An aspartate, at the position where response regulators typically accept phosphate, was the landmark of this binding site. The target was a response regulator from Hyphomicrobiales, and the binder a 94-residue miniprotein.

Target sequence: MEERPIILVVEVAETIKELIGDALTEGGYQPAIVASVHEAVTLLQSGQANYRALVIDIYPTDSMNGWEAARKARKIAPDLPVLYITAGAGNEWRSQGVPSSVLLQKPFALAQLVTAVSQFLITASAPPRAP

Starting binder: GKVFFYGIDLSDISPKEVNEIISLFSNGEFKEAIKKIMKFVDDSGVKKILKELENEDLEAIKIEERGNFFFLLVRSKDDPDTKYLFEFRLPKSQ

Backbone model:
Amino acid sequence: MEERPIILVVEVAETIKELIGDALTEGGYQPAIVASVHEAVTLLQSGQANYRALVIDIYPTDSMNGWEAARKARKIAPDLPVLYITAGAGNEWRSQGVPSSVLLQKPFALAQLVTAVSQFLITASAPPRAP
Amino acid sequence: GKVFFYGIDLSDISPKEVNEIISLFSNGEFKEAIKKIMKFVDDSGVKKILKELENEDLEAIKIEERGNFFFLLVRSKDDPDTKYLFEFRLPKSQ
């Protein structure tokens, strides 16, 4: 009954991992942060944890395409909410993002990431957490 | 604490100019680094925050280089609960 929702995060930069991890923890979530799409897919395929959302930091020149990562994740967990973070324009998200995903374009406040994750859990699965 | 994420694209700037900017940040010479960056930034939101920070007493909390990116986490000594993460996209190495 006191299990914190687990949020899977794909992020390679140590500084960003730390900041996102702290923010999600403060927001009442359990972050599971991995440095690669492969690790994220492996965790999802294992079935050992119930991930409530996927957060992916997009690197436009990265050899690992974050858009493809979310598509792979949705093949494993079709209803998994997805939040993309990008420094680029939103045009690529319109054509490449998985259905019903959300985009945060830099600049943004880290609190907006936590709010977006909270919104997924309200709309996707409305289990009330009454105080 | 508040944390704001900014992305700054320096991929089209000469490697020499980029190296000078990175060196200034790494040595804590933030005012000089910001002045150099301002010449290459067109985004009005990024210009606004850089102008606001130009005259603040900043300290680097963390510096990280990864691939063609440079990450700089800073805070104002006068408002230590607010932090700024700058992600600089650098020219690709050959």
């Amino acid at each position: 009954m006191e299990e914190r929702p687990i949020i899977l995060v794909v992020e390679v930069a140590e500084t960003i991992k730390e900041l996102i991890g702290d923010a999600l923890t403060e927001g009442g979530y359990q972050p599971a942060i991995v440095a690669s799409v492969h690790e994220a897919v492996t965790l999802l395929q294992s079935g050992q944890a119930n991930y409530r959302a996927l957060v992916i930091d997009i690197y436009p020149t990265d050899s690992m395409n974050g858009w493809e990562a979310a598509r792979k994740a949705r093949k494993i967990a079709p209803d998994l909410p997805v939040l993309y973070i990008t420094a680029g324009a939103g045009n690529e998200w319109r054509s490449q993002g998985v259905p019903s995903s959300v985009l945060l374009q830099k600049p943004f406040a880290l609190a907006q990431l936590v709010t977006a994750v909270s919104q997924f859990l309200i709309t996707a699965s409305a289990p009330p957490r009454a105080p | 604490g508040k944390v704001f994420f900014y992305g700054i694209d320096l991929s089209d700037i000469s490697p020499k100019e980029v190296n000078e900017i990175i060196s200034l940040f790494s040595n804590g010479e933030f005012k000089e680094a910001i002045k150099k960056i301002m010449k290459f930034v067109d985004d009005s939101g990024v210009k606004k925050i850089l102008k606001e920070l130009e005259n603040e007493d900043l300290e680097a909390i963390k510096i990280e280089e990864r691939g063609n990116f440079f990450f700089l986490l800073v805070r104002s000594k006068d408002d230590p609960d607010t932090k700024y993460l700058f992600e600089f996209r650098l020219p690709k190495s050959q």

Structures and outcomes alike were computed, not measured, with each effect judged by comparing predicted interfaces. Every mutation was made in the binder, on the best design so far, called the incumbent.

## Mutant 1

In the model, Phe5Tyr + Glu87Ala + Arg89Ile rendered the binder less sticky toward the target. On the binder's first strand, Tyr5 added hydrogen bonds to target Asp57, Tyr59 and Lys106. On the fourth, Ile89 met target Pro60, but Ala87 gave up a salt bridge to target Lys106. That loss, or the cost of burying a hydroxyl, may have outweighed the gains.

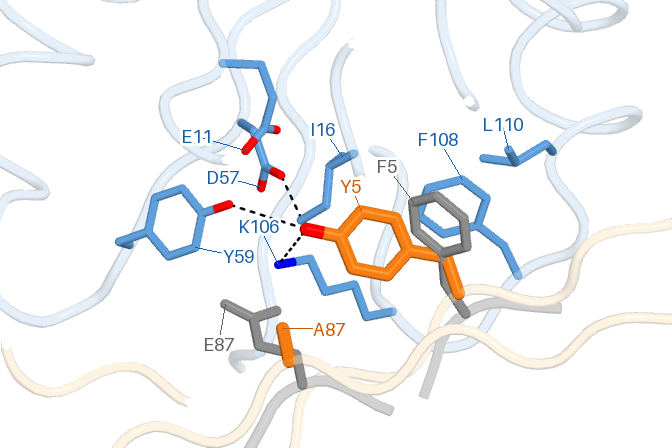
Phe5Tyr and Glu87Ala near target Asp57, Tyr59 and Lys106, with old side chains gray, new ones orange and target residues blue. In every panel, a dashed line is a polar contact in that particular model; a bond that most other predictions lack is treated as absent in the text.

## Mutant 2

Lys62Tyr greatly weakened predicted binding. Binder Lys62, on the second strand, had rested against target Thr15 and paired with target Glu18. Tyrosine cannot supply that positive charge, a plausible cause, although the mutant could not be placed reliably on the target.

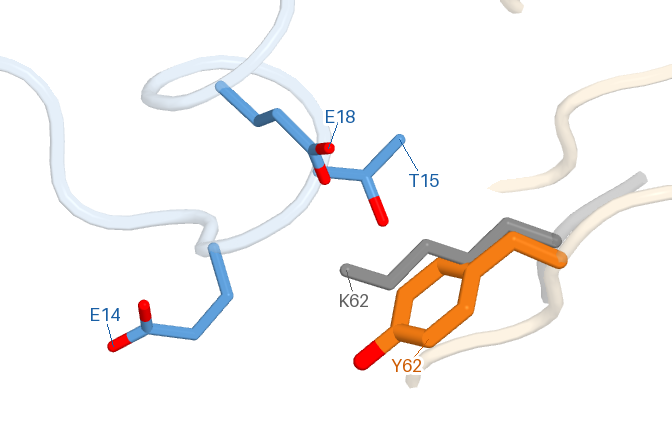
Lys62Tyr beside target Glu14, Thr15 and Glu18.

## Mutant 3

Phe4Leu was predicted to leave binding about unchanged. Either side chain on this first-strand position lay against target Ala109, suggesting that covering the small methyl group did not require a ring. The incumbent kept Phe4.

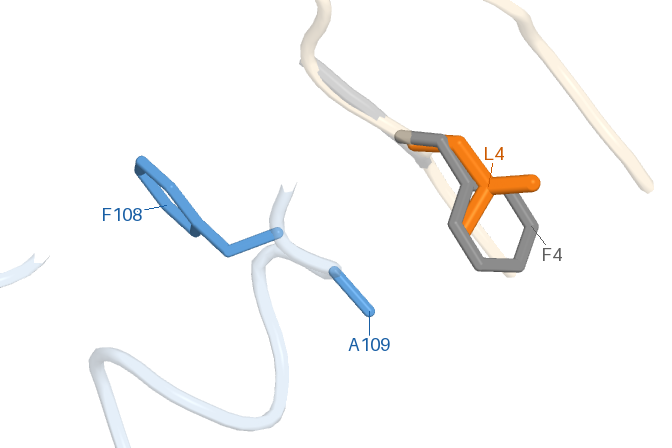
Phe4Leu with target Phe108 and Ala109.

## Mutant 4

Leu73Ile made the modelled binder far less sticky. Both isomers reached from the third strand to target Thr15 and Leu19, so the contacts did not explain the drop. Isoleucine branches closer to the backbone and may have fitted the space poorly.

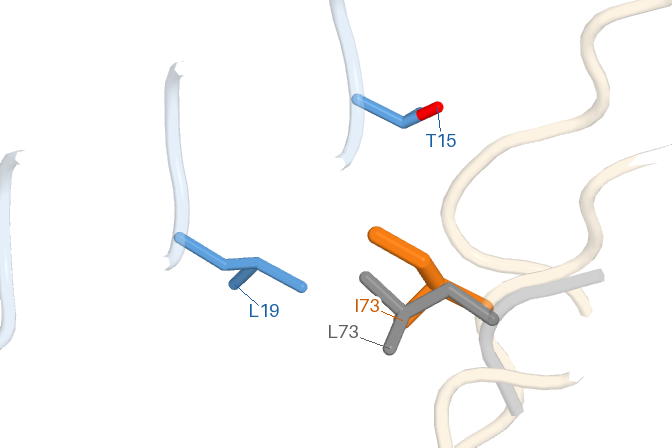
Leu73Ile facing target Thr15 and Leu19.

## Mutant 5

Lys62Ser + Glu64Gln + Arg89Ser sharply weakened computed binding. Binder Ser62 hydrogen-bonded to target Thr15 but lost the salt bridge to Glu18. Binder Glu64 had hydrogen-bonded to the backbone of target Glu14 and Thr15 and to the Thr15 side chain, whereas Gln64 only grazed them. Binder Arg89 had little contact to lose, so the damage probably arose on the second strand.

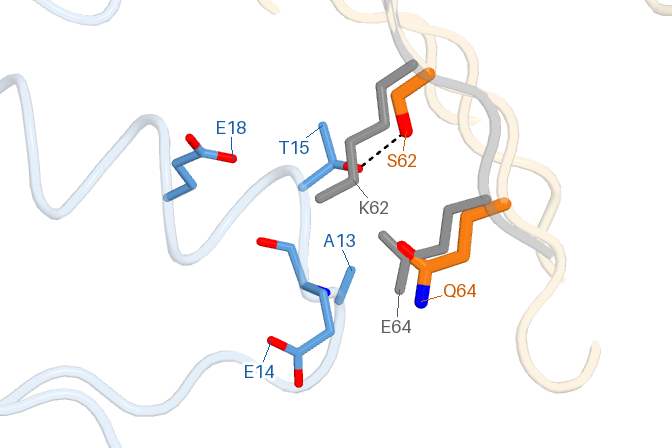
Glu64Gln and Lys62Ser near target Ala13, Glu14, Thr15 and Glu18.

## Mutant 6

Phe69Tyr was predicted to strengthen binding, and this mutant became the incumbent. The third-strand ring still leaned on target Tyr59, and binder Phe71 now touched that residue too. The added hydroxyl made no evident hydrogen bond to the target, so a subtle resettling of the rings may have been responsible.

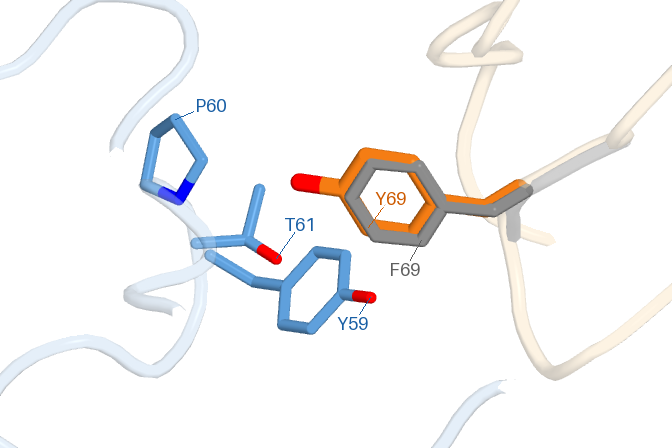
Phe69Tyr beside target Tyr59, Pro60 and Thr61.

## Mutant 7

Arg66Met left the modelled binder about as sticky as the incumbent and was not kept. On the second strand, arginine had touched target Val12 and hydrogen-bonded to its backbone. Methionine lost that bond but spread across target Val12, Ala13 and Tyr59, apparently an even trade.

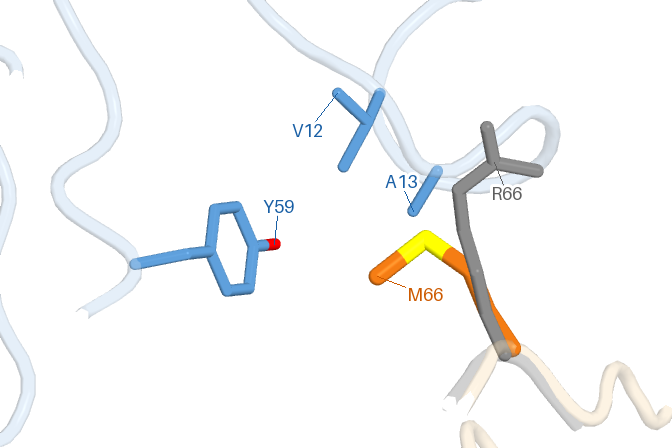
Arg66Met with target Val12, Ala13 and Tyr59.

## Mutant 8

Phe5Trp + Gly45Glu + Arg66His strengthened predicted binding, and all three were carried forward. Binder Trp5 retained the backbone hydrogen bond with target Phe108 and, while leaving target Leu19, reached Ile20, Asp57 and Ile85. Glu45, on the binder's third helix, gained contact with target Pro107, and binder His66 stayed against target Val12 without the hydrogen bond. Fuller packing by the large indole was an attractive explanation, but no mutant isolated it.

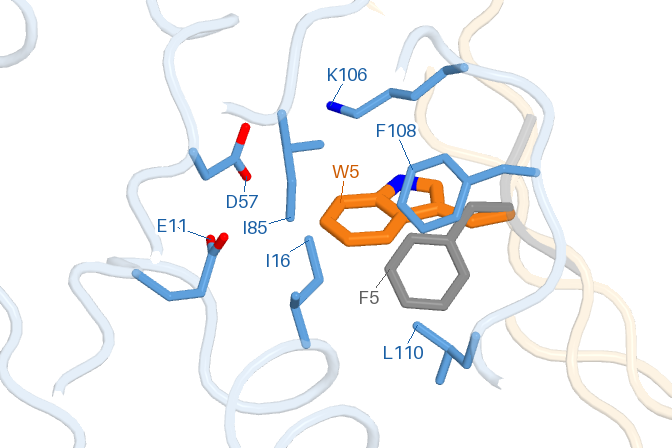
Phe5Trp among target Ile16, Asp57, Ile85, Lys106 and Phe108.

## Mutant 9

Phe71Leu was predicted to make little difference, and Phe71 stayed. The smaller third-strand residue held target Ile16 but let go of Ala13. Binder Trp5 also lost touch with target Ile20, and binder His66 with target Val12, suggesting that these particular contacts were dispensable.

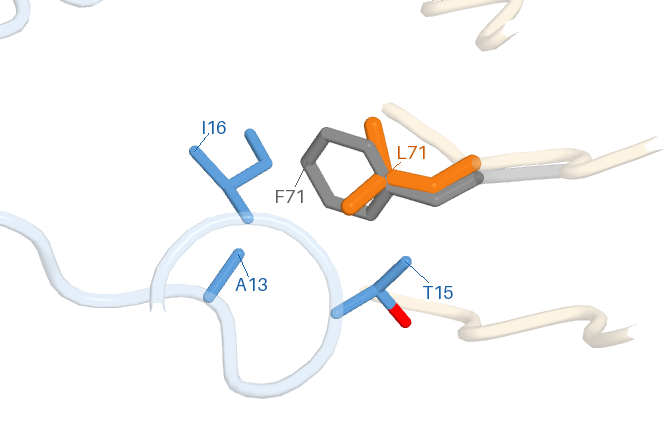
Phe71Leu near target Ala13, Thr15 and Ile16.

## Mutant 10

Glu64Gln, on its own, rendered the binder less sticky in the model. The packing and the hydrogen bonds to target Glu14 and Thr15 all survived, which pointed to charge as the likely difference. Those residues begin a helix, where exposed backbone NH groups tend to favor a negative carboxylate over a neutral amide.

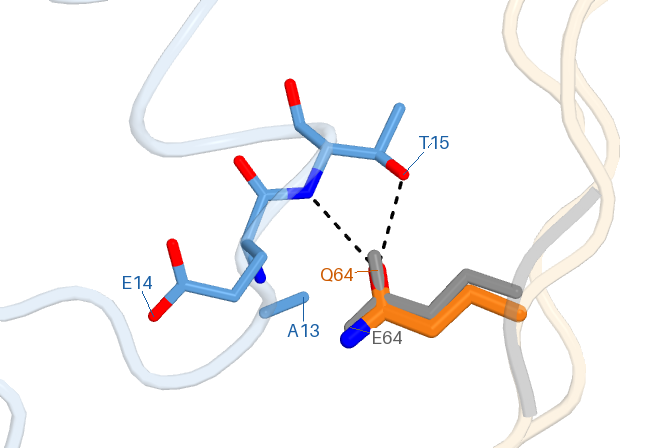
Glu64Gln against target Ala13, Glu14 and Thr15.

## Mutant 11

Glu45Asp + Glu64Leu + His66Tyr severely weakened computed binding. Binder Asp45 still met target Pro107, and binder Tyr66 still met target Val12. Leu64, however, touched only target Ala13, and its hydrocarbon side chain could not cap the helix with hydrogen bonds. That was probably the main loss.

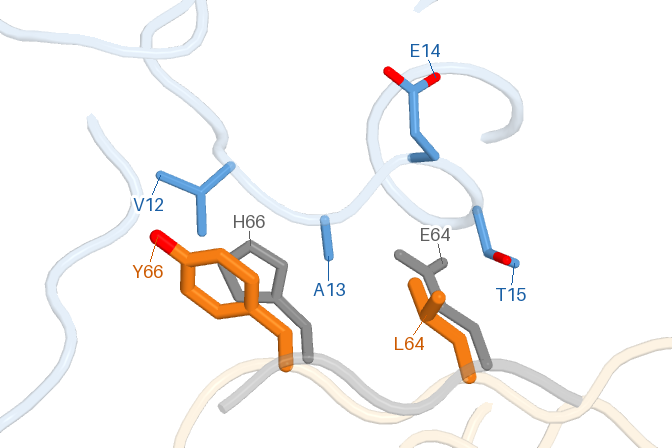
Glu64Leu and His66Tyr along target Val12, Ala13, Glu14 and Thr15.

## Mutant 12

Asp9Arg + Glu45Asp + Arg89Phe was predicted to weaken binding. Binder Phe89 gained packing against target Tyr59 and Pro60, while the shorter Asp45 slipped off target Pro107. Binder position 9 had no lasting target contact before or after its charge reversal. The cause remained unclear, but added packing had not guaranteed a gain.

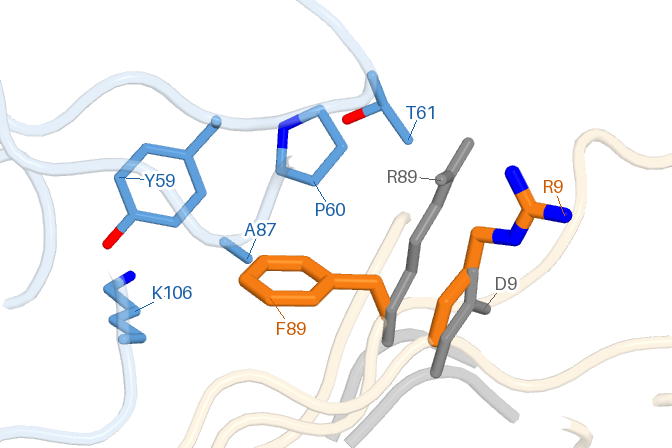
Arg89Phe and Asp9Arg, shown with target Tyr59, Pro60 and Thr61.

## Mutant 13

Phe71Trp made the modelled binder neither noticeably more nor less sticky, and was not adopted. The larger ring covered the same target residues, Ala13 and Ile16. Together with the leucine result, this suggested a position tolerant of different sizes.

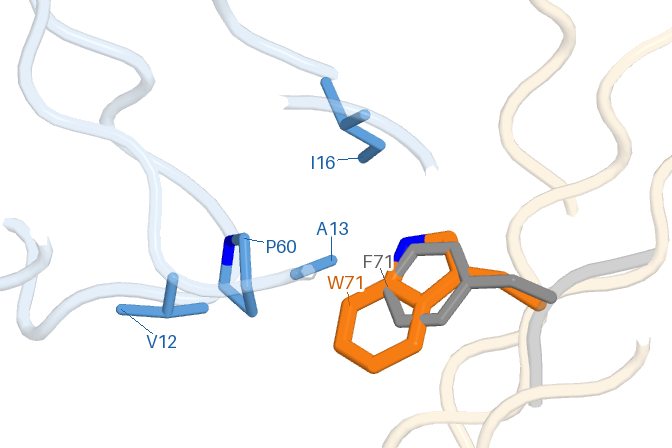
Phe71Trp near target Val12, Ala13, Ile16 and Pro60.

## Mutant 14

Asp43Asn + Val46Thr + Phe71Tyr strengthened predicted binding, giving a new incumbent. Binder Tyr71 sat on target Ala13 and Ile16 as phenylalanine had. Asn43, in a binder loop, and Thr46, on the third helix, came just close enough to brush target Pro107. Such small contact changes neither explained the gain nor singled out one mutation.

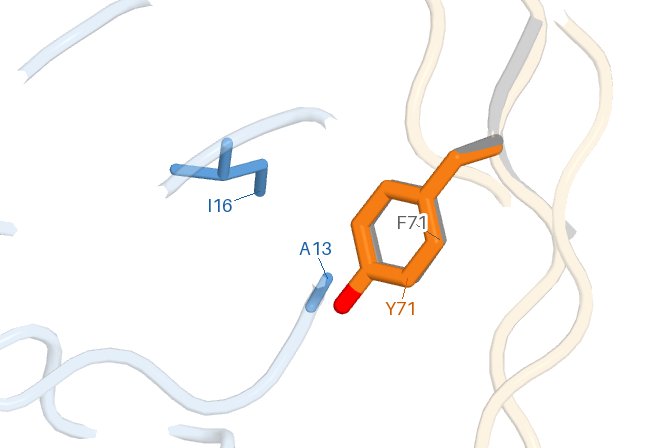
Phe71Tyr facing target Ala13 and Ile16.

## Mutant 15

Lys62Met + Glu64Met + Leu85Ile was predicted to weaken binding greatly. The methionines touched target Thr15 and Ala13, respectively, but forfeited the salt bridge to target Glu18 and the helix-capping hydrogen bonds. On the fourth strand, binder Ile85 stayed against target Ile16 and Leu19, while binder Trp5 lost the target's own Ile85. Nonpolar contact seemed a poor substitute for the charged anchors.

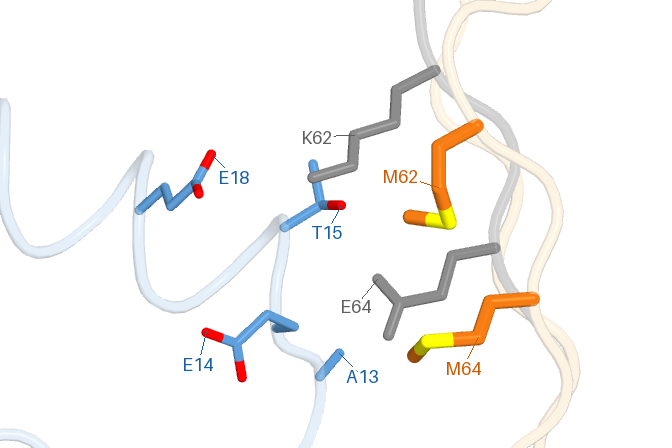
Glu64Met and Lys62Met beside target Ala13, Glu14, Thr15 and Glu18.

## Mutant 16

Phe4His + Glu64Leu + Glu87Asn rendered the binder far less sticky in the model. The original residues had covered target Ala109, capped the target helix and paired with target Lys106, respectively. The mutant's placement was too uncertain to reveal new contacts, but removing both carboxylates was a plausible cause.

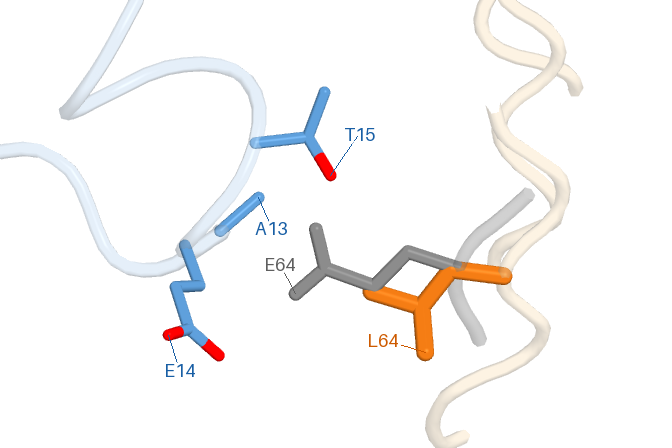
Glu64Leu with target Ala13, Glu14 and Thr15.

## Mutant 17

Glu87Arg greatly weakened computed binding. Binder Glu87 had paired with target Lys106 despite lying near the negative target Asp57. Arginine reversed the arrangement, pairing with Asp57 and touching target Tyr59 while bringing positive charge close to Lys106. Binder Trp5 also lost target Ile20. The lysine appeared to be the more valuable partner, though arginine's bulk may have contributed.

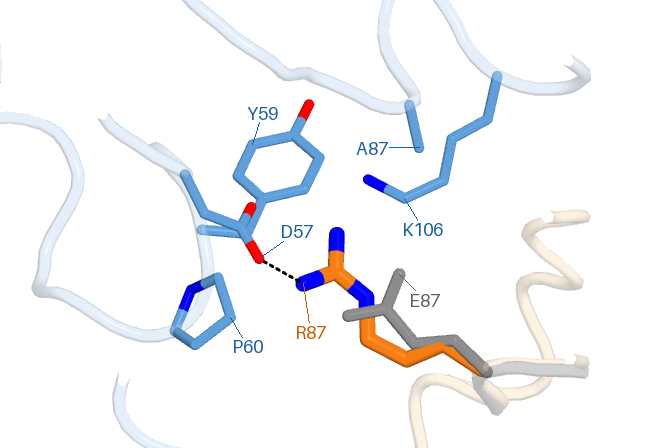
Glu87Arg among target Asp57, Tyr59 and Lys106.

## The resulting design

The best design carried Phe5Trp + Asp43Asn + Gly45Glu + Val46Thr + Arg66His + Phe69Tyr + Phe71Tyr. It was predicted to bind far better than the starting binder, with a confidently modelled interface.

Final binder: GKVFWYGIDLSDISPKEVNEIISLFSNGEFKEAIKKIMKFVDNSETKKILKELENEDLEAIKIEEHGNYFYLLVRSKDDPDTKYLFEFRLPKSQ

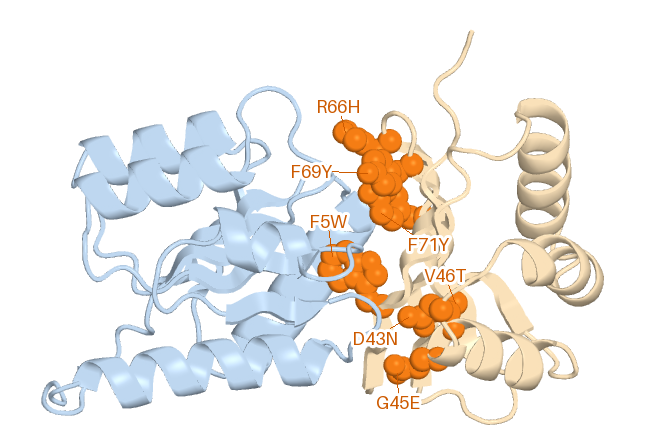
The whole final complex, with the target pale blue, the binder pale orange and side chains that differ from the start as orange spheres.

The predictions favored a nonpolar center held by backbone pairing, with binder Val3 and Trp5 hydrogen-bonded to target Leu110 and Phe108. Binder Leu73 and Leu85 covered target Leu19, and even isoleucine was costly at position 73. Tyrosine at binder position 69, against target Tyr59, was the only gain traced to a single mutation. Trp5 and Tyr71 were favored within combinations, and binder positions 4, 66 and 71 tolerated the hydrophobic replacements tried singly.

Around that center, the predictions favored specific binder charges: Lys62 for target Glu18, Glu64 for the start of the target helix, and Glu87 for target Lys106. Neutralizing or reversing these was the clearest thing to avoid, since every mutant that did so was predicted to bind more weakly.